Designing a nanobody against a Zixibacteria peptidase A2 domain

The target is a peptidase A2 domain-containing protein from unclassified candidate division Zixibacteria.

Target sequence: MPKKLIIPYVSEQSNVFKKIKRPKLKLSIYSKYLKCWISIEDILADTGADISILPKSLGILMVGNYKNGKRYRITGLLPETATNMYLHKLSVRLADRKFKTTFAISNSNDIPPTLGRVGGLDNLDIQYKRGQKIVIHW

Starting nanobody, numbered sequentially along the chain: QVQLQESGGGLVQPGGSLRLSCIASGRTSILSDMGWFRQVPGKERTFVSGIELTFDTTYYVNSVKGRFTISRDRAKNTVYLQMNSLKPEDTAVYYCAALEDERILFYWGQGTQVTVSS

Co-folded model of the target and the binder:
Amino acid sequence: MPKKLIIPYVSEQSNVFKKIKRPKLKLSIYSKYLKCWISIEDILADTGADISILPKSLGILMVGNYKNGKRYRITGLLPETATNMYLHKLSVRLADRKFKTTFAISNSNDIPPTLGRVGGLDNLDIQYKRGQKIVIHW
Amino acid sequence: QVQLQESGGGLVQPGGSLRLSCIASGRTSILSDMGWFRQVPGKERTFVSGIELTFDTTYYVNSVKGRFTISRDRAKNTVYLQMNSLKPEDTAVYYCAALEDERILFYWGQGTQVTVSS
Repeated sequence: MPKKLIIPYVSEQSNVFKKIKRPKLKLSIYSKYLKCWISIEDILADTGADISILPKSLGILMVGNYKNGKRYRITGLLPETATNMYLHKLSVRLADRKFKTTFAISNSNDIPPTLGRVGGLDNLDIQYKRGQKIVIHW
Repeated sequence: QVQLQESGGGLVQPGGSLRLSCIASGRTSILSDMGWFRQVPGKERTFVSGIELTFDTTYYVNSVKGRFTISRDRAKNTVYLQMNSLKPEDTAVYYCAALEDERILFYWGQGTQVTVSS
């Protein structure tokens, strides 16, 4: 049966603005290290990100030695902001749907957990409703 | 070195609630995450819930999702686990845990007993 999920945006503090609403999802990831499914409450749904991202500490909790994944360097707007990432394919679950997707595990904790396009958001039919909510169909 | 001290365990009836607390002291600036594991005698210690300390991202083992809520007080270096709708299956020793991600090193409290029975 077709399924529909309505997820209100989450209000957060912003460096540039006092308060902003962001599209956040609950996503379960199977931890190979802890040997259980772990639900992460506030993963950013970011259509501007090509790939999904985990900060270093969550990456450790999912895989342990995260640096044994394939190294990938991501360059920010300025070259000096480049950081190493380590690619790991992980089993995930969004609501009732399980799939595998690749996460780039960051070598820092300054990046929030993010569900990006390739292998992530692009698997979903998503409507962004005027900065207030997302509606997901699958 | 980091020290963790739990409190708030006890005996409660099914459907009841408890709130666990964990105070961190020492070199707490090296910690990336704090959270909770639990252990039933004769079994391995298993993950329950955690909070990442940069953005306060919370995460839970699926079996407690919707019933348990982790939160923290930055000023007190304290993490809380609010446990609602408790079931006999939640009976365990609950351990506070903290992660130093630079060394991939876990720090542990001494544990607090939670017992859920009629």

All structures and binding effects here are computed, and none has been tested by experiment.

1. Would S32Q in the nanobody's CDR1 help or hurt the interaction with the target? Result: It is predicted to hurt badly, so the starting design remains the current lead. The original serine only grazes the target's S57 and N109. With glutamine the complex cannot be modeled reliably, and such light contacts do little to explain so large a loss.

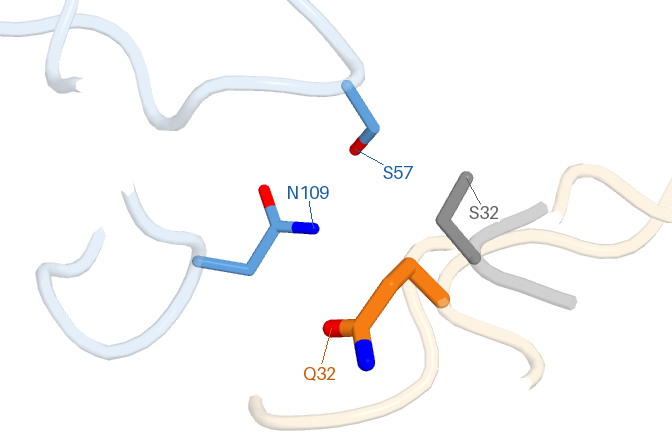
S32Q beside target S57 and N109, with the old side chain in gray, the new one in orange and target residues in blue. These views use one predicted model apiece and draw its polar contacts as dashes; the text follows the consensus of the predictions, so the two can differ.

2. Does L31I, also in CDR1, weaken binding? Result: No, it is predicted to strengthen it, and this mutant becomes the current lead. Neither leucine nor isoleucine touches the target consistently, but the nanobody's framework residues N62 and K65 gain hydrogen bonds to target S39. Any benefit is probably indirect, perhaps through isoleucine's branching near the backbone shaping the loop.

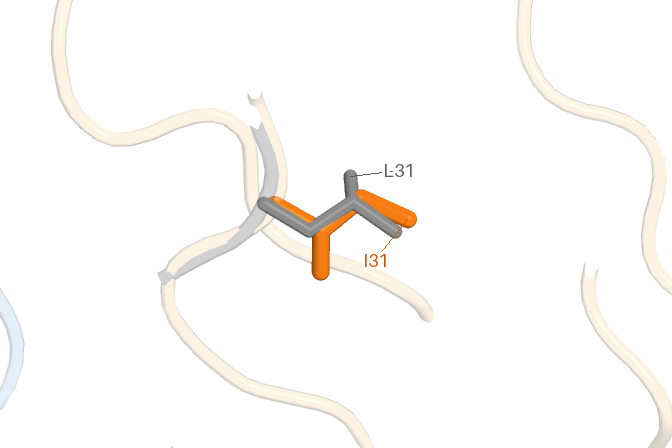
L31I, with no target residue near enough to be drawn.

3. How does the CDR1 mutant D33N fare against the current lead? Result: It fares better in the prediction and takes over, with L31I retained. Aspartate and asparagine both hydrogen-bond to target S57, so the substitution removes a charge while keeping that link. Nearby, the nanobody's D101 gains contact with target S57, and its L99 loses target L61. These small shifts offer no clear reason for the gain.

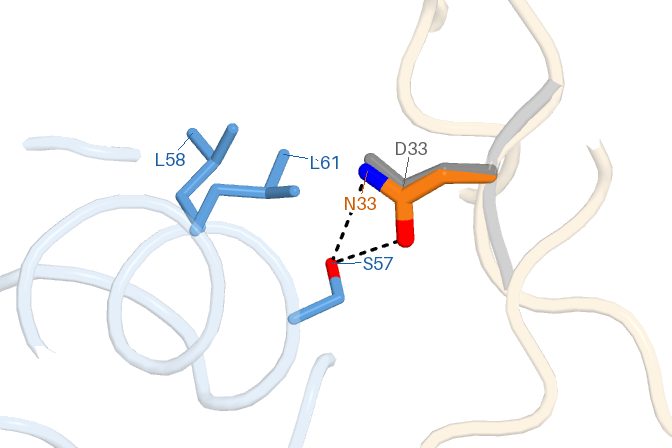
D33N with target S57, L58 and L61.

4. Is binding preserved in the CDR2 mutant Y59K? Result: No, predicted binding falls sharply, and the tyrosine stays. Its ring rests on a hydrophobic patch formed by target I38, I40, L58 and L61, whereas the lysine mutant yields no trustworthy binding arrangement. Burying a charge among these greasy side chains is probably costly.

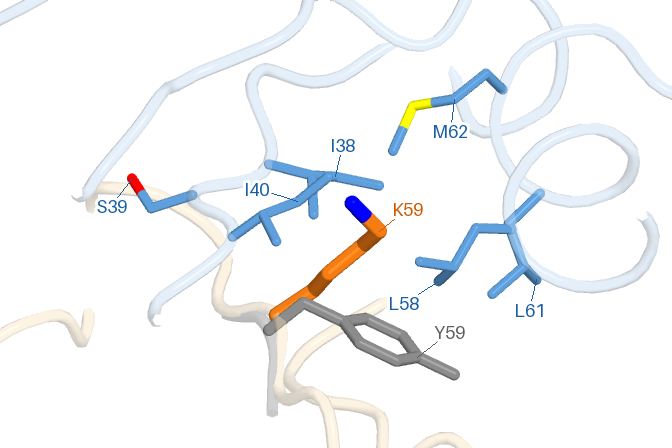
Y59K laid onto the earlier design's pose, with target I38, S39, I40, L58, L61 and M62.

5. Would N33L in CDR1 help or hurt? Result: It hurts predicted binding and is dropped. Leucine lies against target S57 and L61 but cannot make asparagine's side-chain hydrogen bond. The nanobody's S32 and D101 bond to target S57 instead, while its Y59 loses touch with target L61. A small polar residue seems to suit this spot better, perhaps because it pairs with the serine without disturbing the neighboring packing.

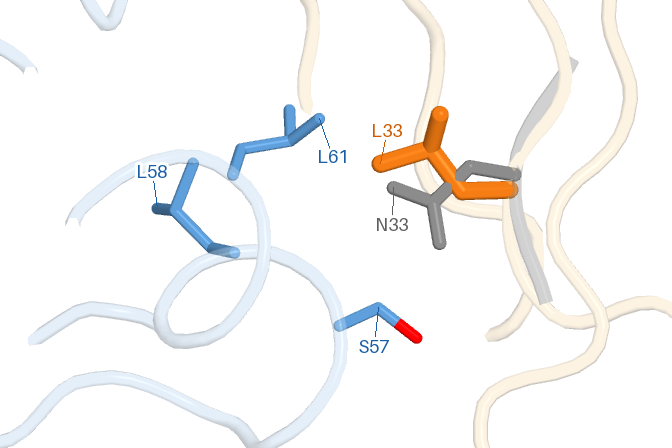
N33L with target S57, L58 and L61.

6. Does D101Q in CDR3 weaken binding? Result: No, predicted binding looks unaffected, and the current lead stands. Aspartate forms a salt bridge with target K56, touches target S57 and hydrogen-bonds to target N109. Glutamine gives up the salt bridge and the serine contact, but still touches the lysine and bonds to the asparagine. The charge pair apparently adds little.

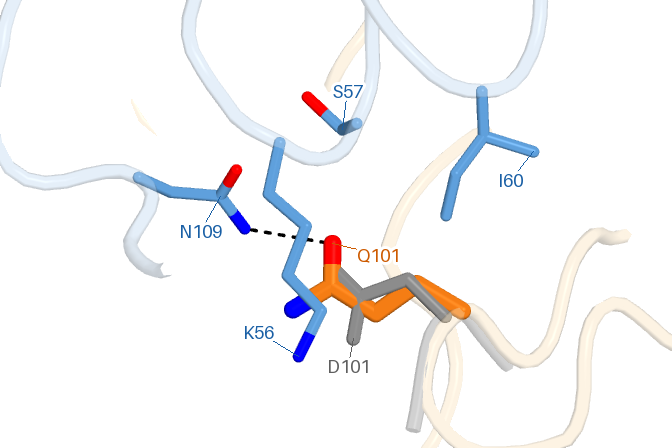
D101Q with target K56, S57, I60 and N109.

7. How does the CDR2 mutant T57I compare with the current lead? Result: Its predicted binding is better, so T57I joins L31I and D33N. Both side chains sit against target P113, but isoleucine replaces threonine's hydroxyl with hydrocarbon, plausibly a better match for the proline ring. Elsewhere, the nanobody's E52 and L99 pick up target L58 and I60, respectively, and its N33 now bonds to the backbone of target S57. The gain comes even though nanobody N62 lets go of target W37.

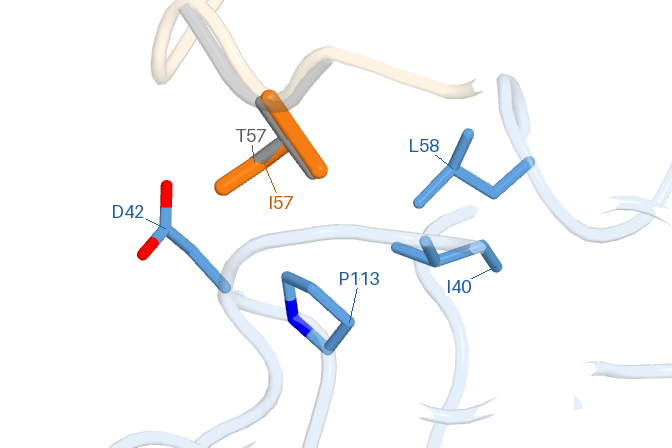
T57I with target I40, D42, L58 and P113.

8. Is binding preserved when N33D restores the original CDR1 aspartate? Result: Yes, it is essentially preserved in the model, and asparagine stays. Aspartate still hydrogen-bonds to target S57, though no longer to its backbone. Nanobody N62 regains target W37, while several contacts with target L58 and I60 disappear. Asparagine's earlier advantage therefore seems to depend on the surrounding sequence.

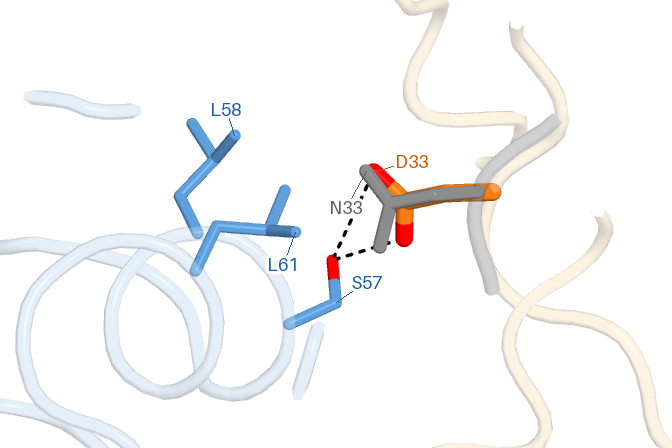
N33D with target S57, L58 and L61.

9. Would F106Y in CDR3 help or hurt? Result: Neither, really, according to the prediction, so phenylalanine remains. Tyrosine keeps the aromatic contact with target Y33 and also reaches target L34. Its added hydroxyl finds no hydrogen-bond partner on the target, which may be why the two rings perform alike.

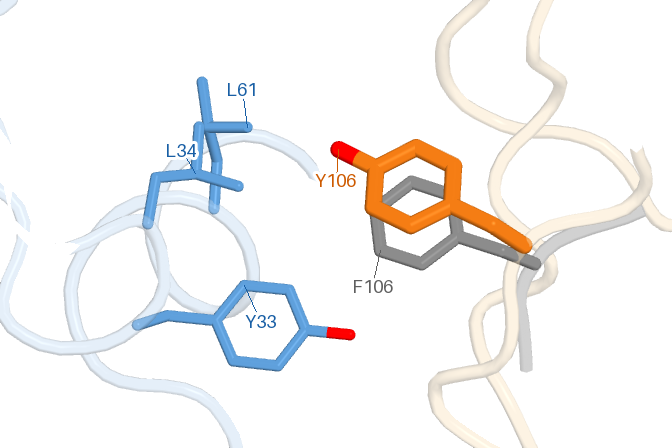
F106Y with target Y33, L34 and L61.

10. Does S32L in CDR1 weaken binding? Result: No, the computed binding is about the same, and the substitution is not kept. Leucine touches target S57 just as serine does, while nanobody D101 loses contact with target K56 and I60. Since leucine is tolerated, bulk alone seems unlikely to explain the glutamine result, although that mutant had a different parent.

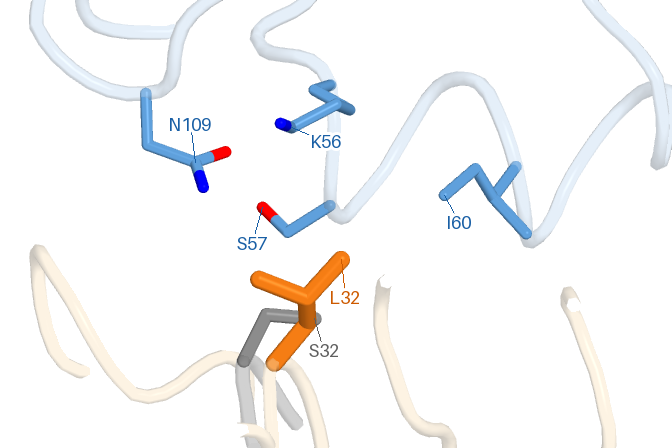
S32L with target K56, S57, I60 and N109.

11. How does the CDR3 mutant D101S fare? Result: About equally in the prediction, leaving the current lead unchanged. Serine keeps aspartate's hydrogen bond to target N109 and its contact with target K56, while trading target I60 for S57. Once more, a neutral polar group appears able to do the acid's job.

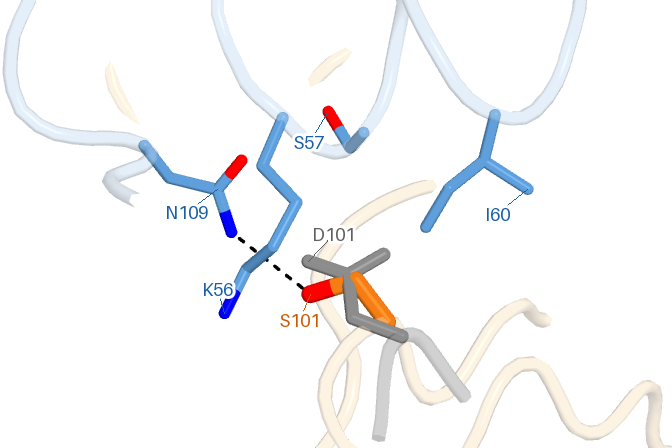
D101S with target K56, S57, I60 and N109.

12. Is binding preserved in the CDR2 mutant Y59P? Result: Yes, predicted binding is essentially preserved, though tyrosine is retained. Proline only brushes the patch of target I38, I40, L58 and L61 that tyrosine covered, and the backbone hydrogen bond between nanobody T58 and target E41 disappears. The contacts do not explain this tolerance well, but proline at least puts no polar side chain on the patch.

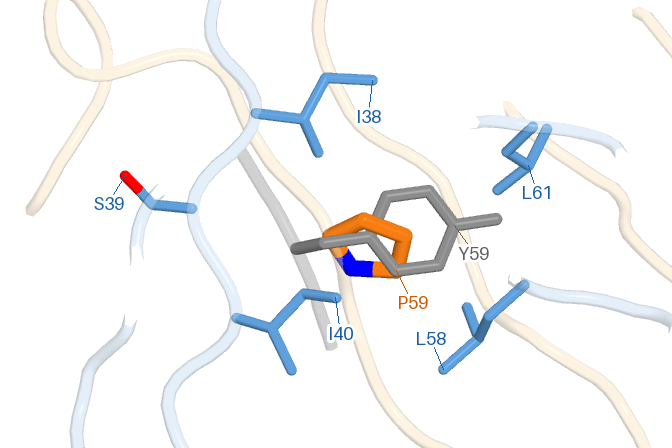
Y59P with target I38, S39, I40, L58 and L61.

13. Would Y59H at the same position help or hurt? Result: It is expected to hurt, and is set aside. Histidine reaches target I38, I40, L58 and L61 just as tyrosine does, although nanobody N33 loses its bond to the backbone of target S57. Taken with lysine and proline, this suggests that the patch objects more to buried polar nitrogens than to reduced coverage.

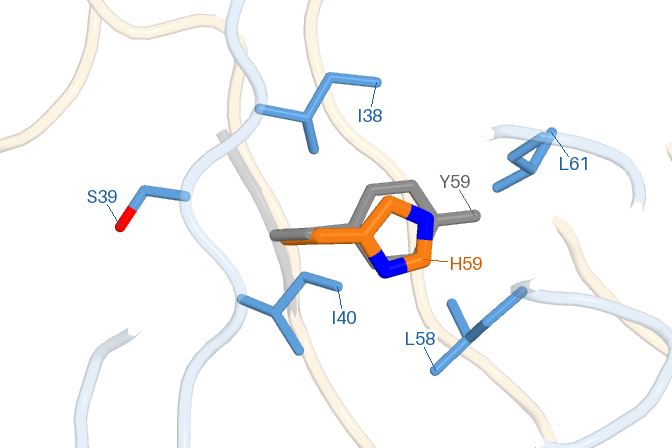
Y59H with target I38, S39, I40, L58 and L61.

14. Does D101Q weaken binding now that the current lead carries T57I? Result: No, it again looks neutral in the model, and aspartate stays. Glutamine retains the contact with target K56 and the hydrogen bond to target N109. It loses target I60 but adds a bond to the backbone of target S57, a trade that seems to balance out.

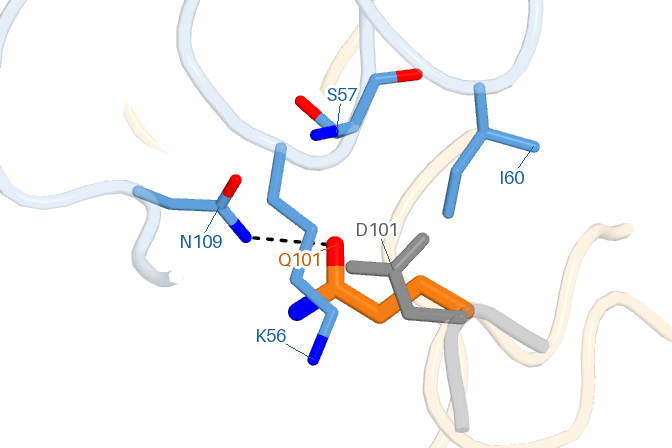
D101Q on the T57I background, with target K56, S57, I60 and N109.

15. How does the CDR3 mutant I104W compare with the current lead? Result: The two are predicted to bind about equally, so isoleucine is kept. Isoleucine touches target I60, and the much larger tryptophan extends from there to target G64, N65 and Y66. Meanwhile, nanobody D101 loses target I60. Covering more surface here brings no evident benefit.

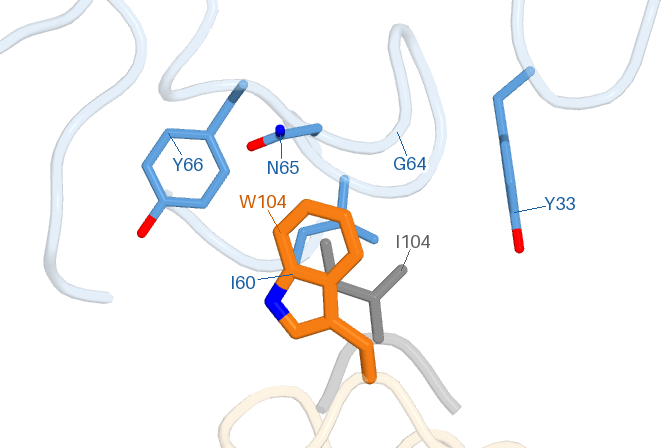
I104W with target Y33, I60, G64, N65 and Y66.

16. Is binding preserved in the CDR2 mutant E52S? Result: Yes, the prediction hardly changes, and the current lead holds. Glutamate leans against target L58, whereas the shorter serine makes no lasting contact with the target. A charged side chain beside a leucine may have been contributing little to begin with.

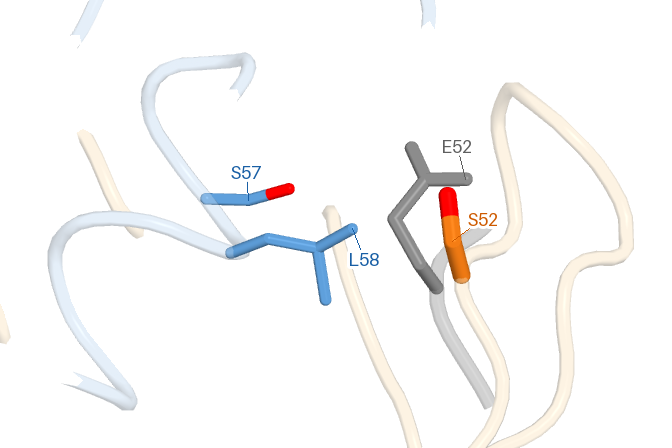
E52S with target S57 and L58.

17. Would E52H at that position help or hurt? Result: Neither, going by the prediction, and glutamate stays. Histidine keeps the contact with target L58, adds target P55 and N109, and hydrogen-bonds to target S57 and N109. However, the nanobody's L99 and D101 both lose target I60, which may offset the new interactions.

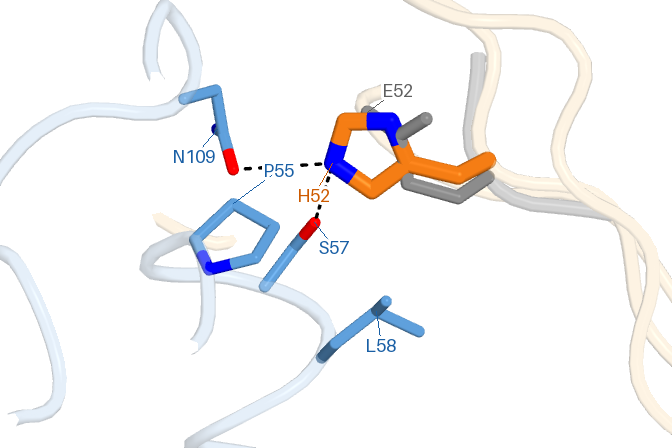
E52H with target P55, S57, L58 and N109.

The best design overall is L31I+D33N+T57I. It is predicted to bind far better than the starting nanobody, and its interface is modeled with confidence.

Final sequence: QVQLQESGGGLVQPGGSLRLSCIASGRTSIISNMGWFRQVPGKERTFVSGIELTFDITYYVNSVKGRFTISRDRAKNTVYLQMNSLKPEDTAVYYCAALEDERILFYWGQGTQVTVSS

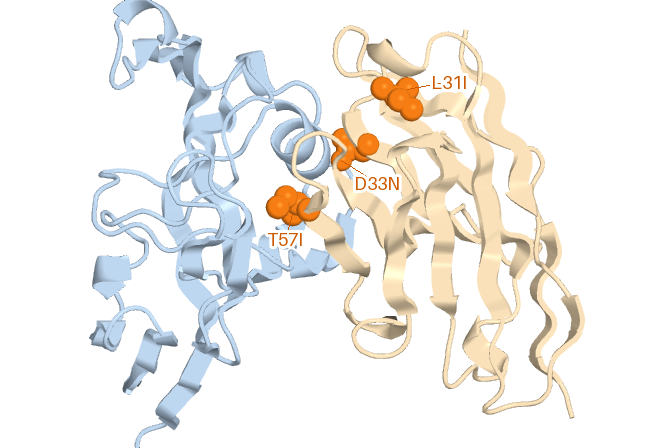
The whole final complex, with the target in pale blue, the nanobody in pale orange and the side chains that differ from the start as orange spheres.

So what does this target want from a binder? The predictions favor a largely hydrophobic interface supported by hydrogen bonds. Nanobody Y59 covers target I38, I40, L58 and L61, with proline tolerated in its place. Isoleucine is preferred to threonine at nanobody position 57, against target P113, and to leucine at position 31, away from direct contact. Position 33 favors a small polar residue, asparagine or aspartate, that can bond to target S57.

Other modeled contacts were never probed by substitution. Nanobody T58 and Y60 make backbone hydrogen bonds to target E41 and S39, F55 lies on target D110 to P112, and L99 meets target I60 and L61. The nanobody's framework F37 and F47 both touch target L34.

The remaining nanobody positions tested look more forgiving. Position 101 accepts aspartate, glutamine or serine, each bonding to target N109. Position 104 takes isoleucine or tryptophan, 106 phenylalanine or tyrosine, and 52 glutamate, serine or histidine, with extra contacts bringing no predicted gain. The models argue against leucine at 33, histidine at 59 and, most strongly, lysine at 59 and glutamine at 32.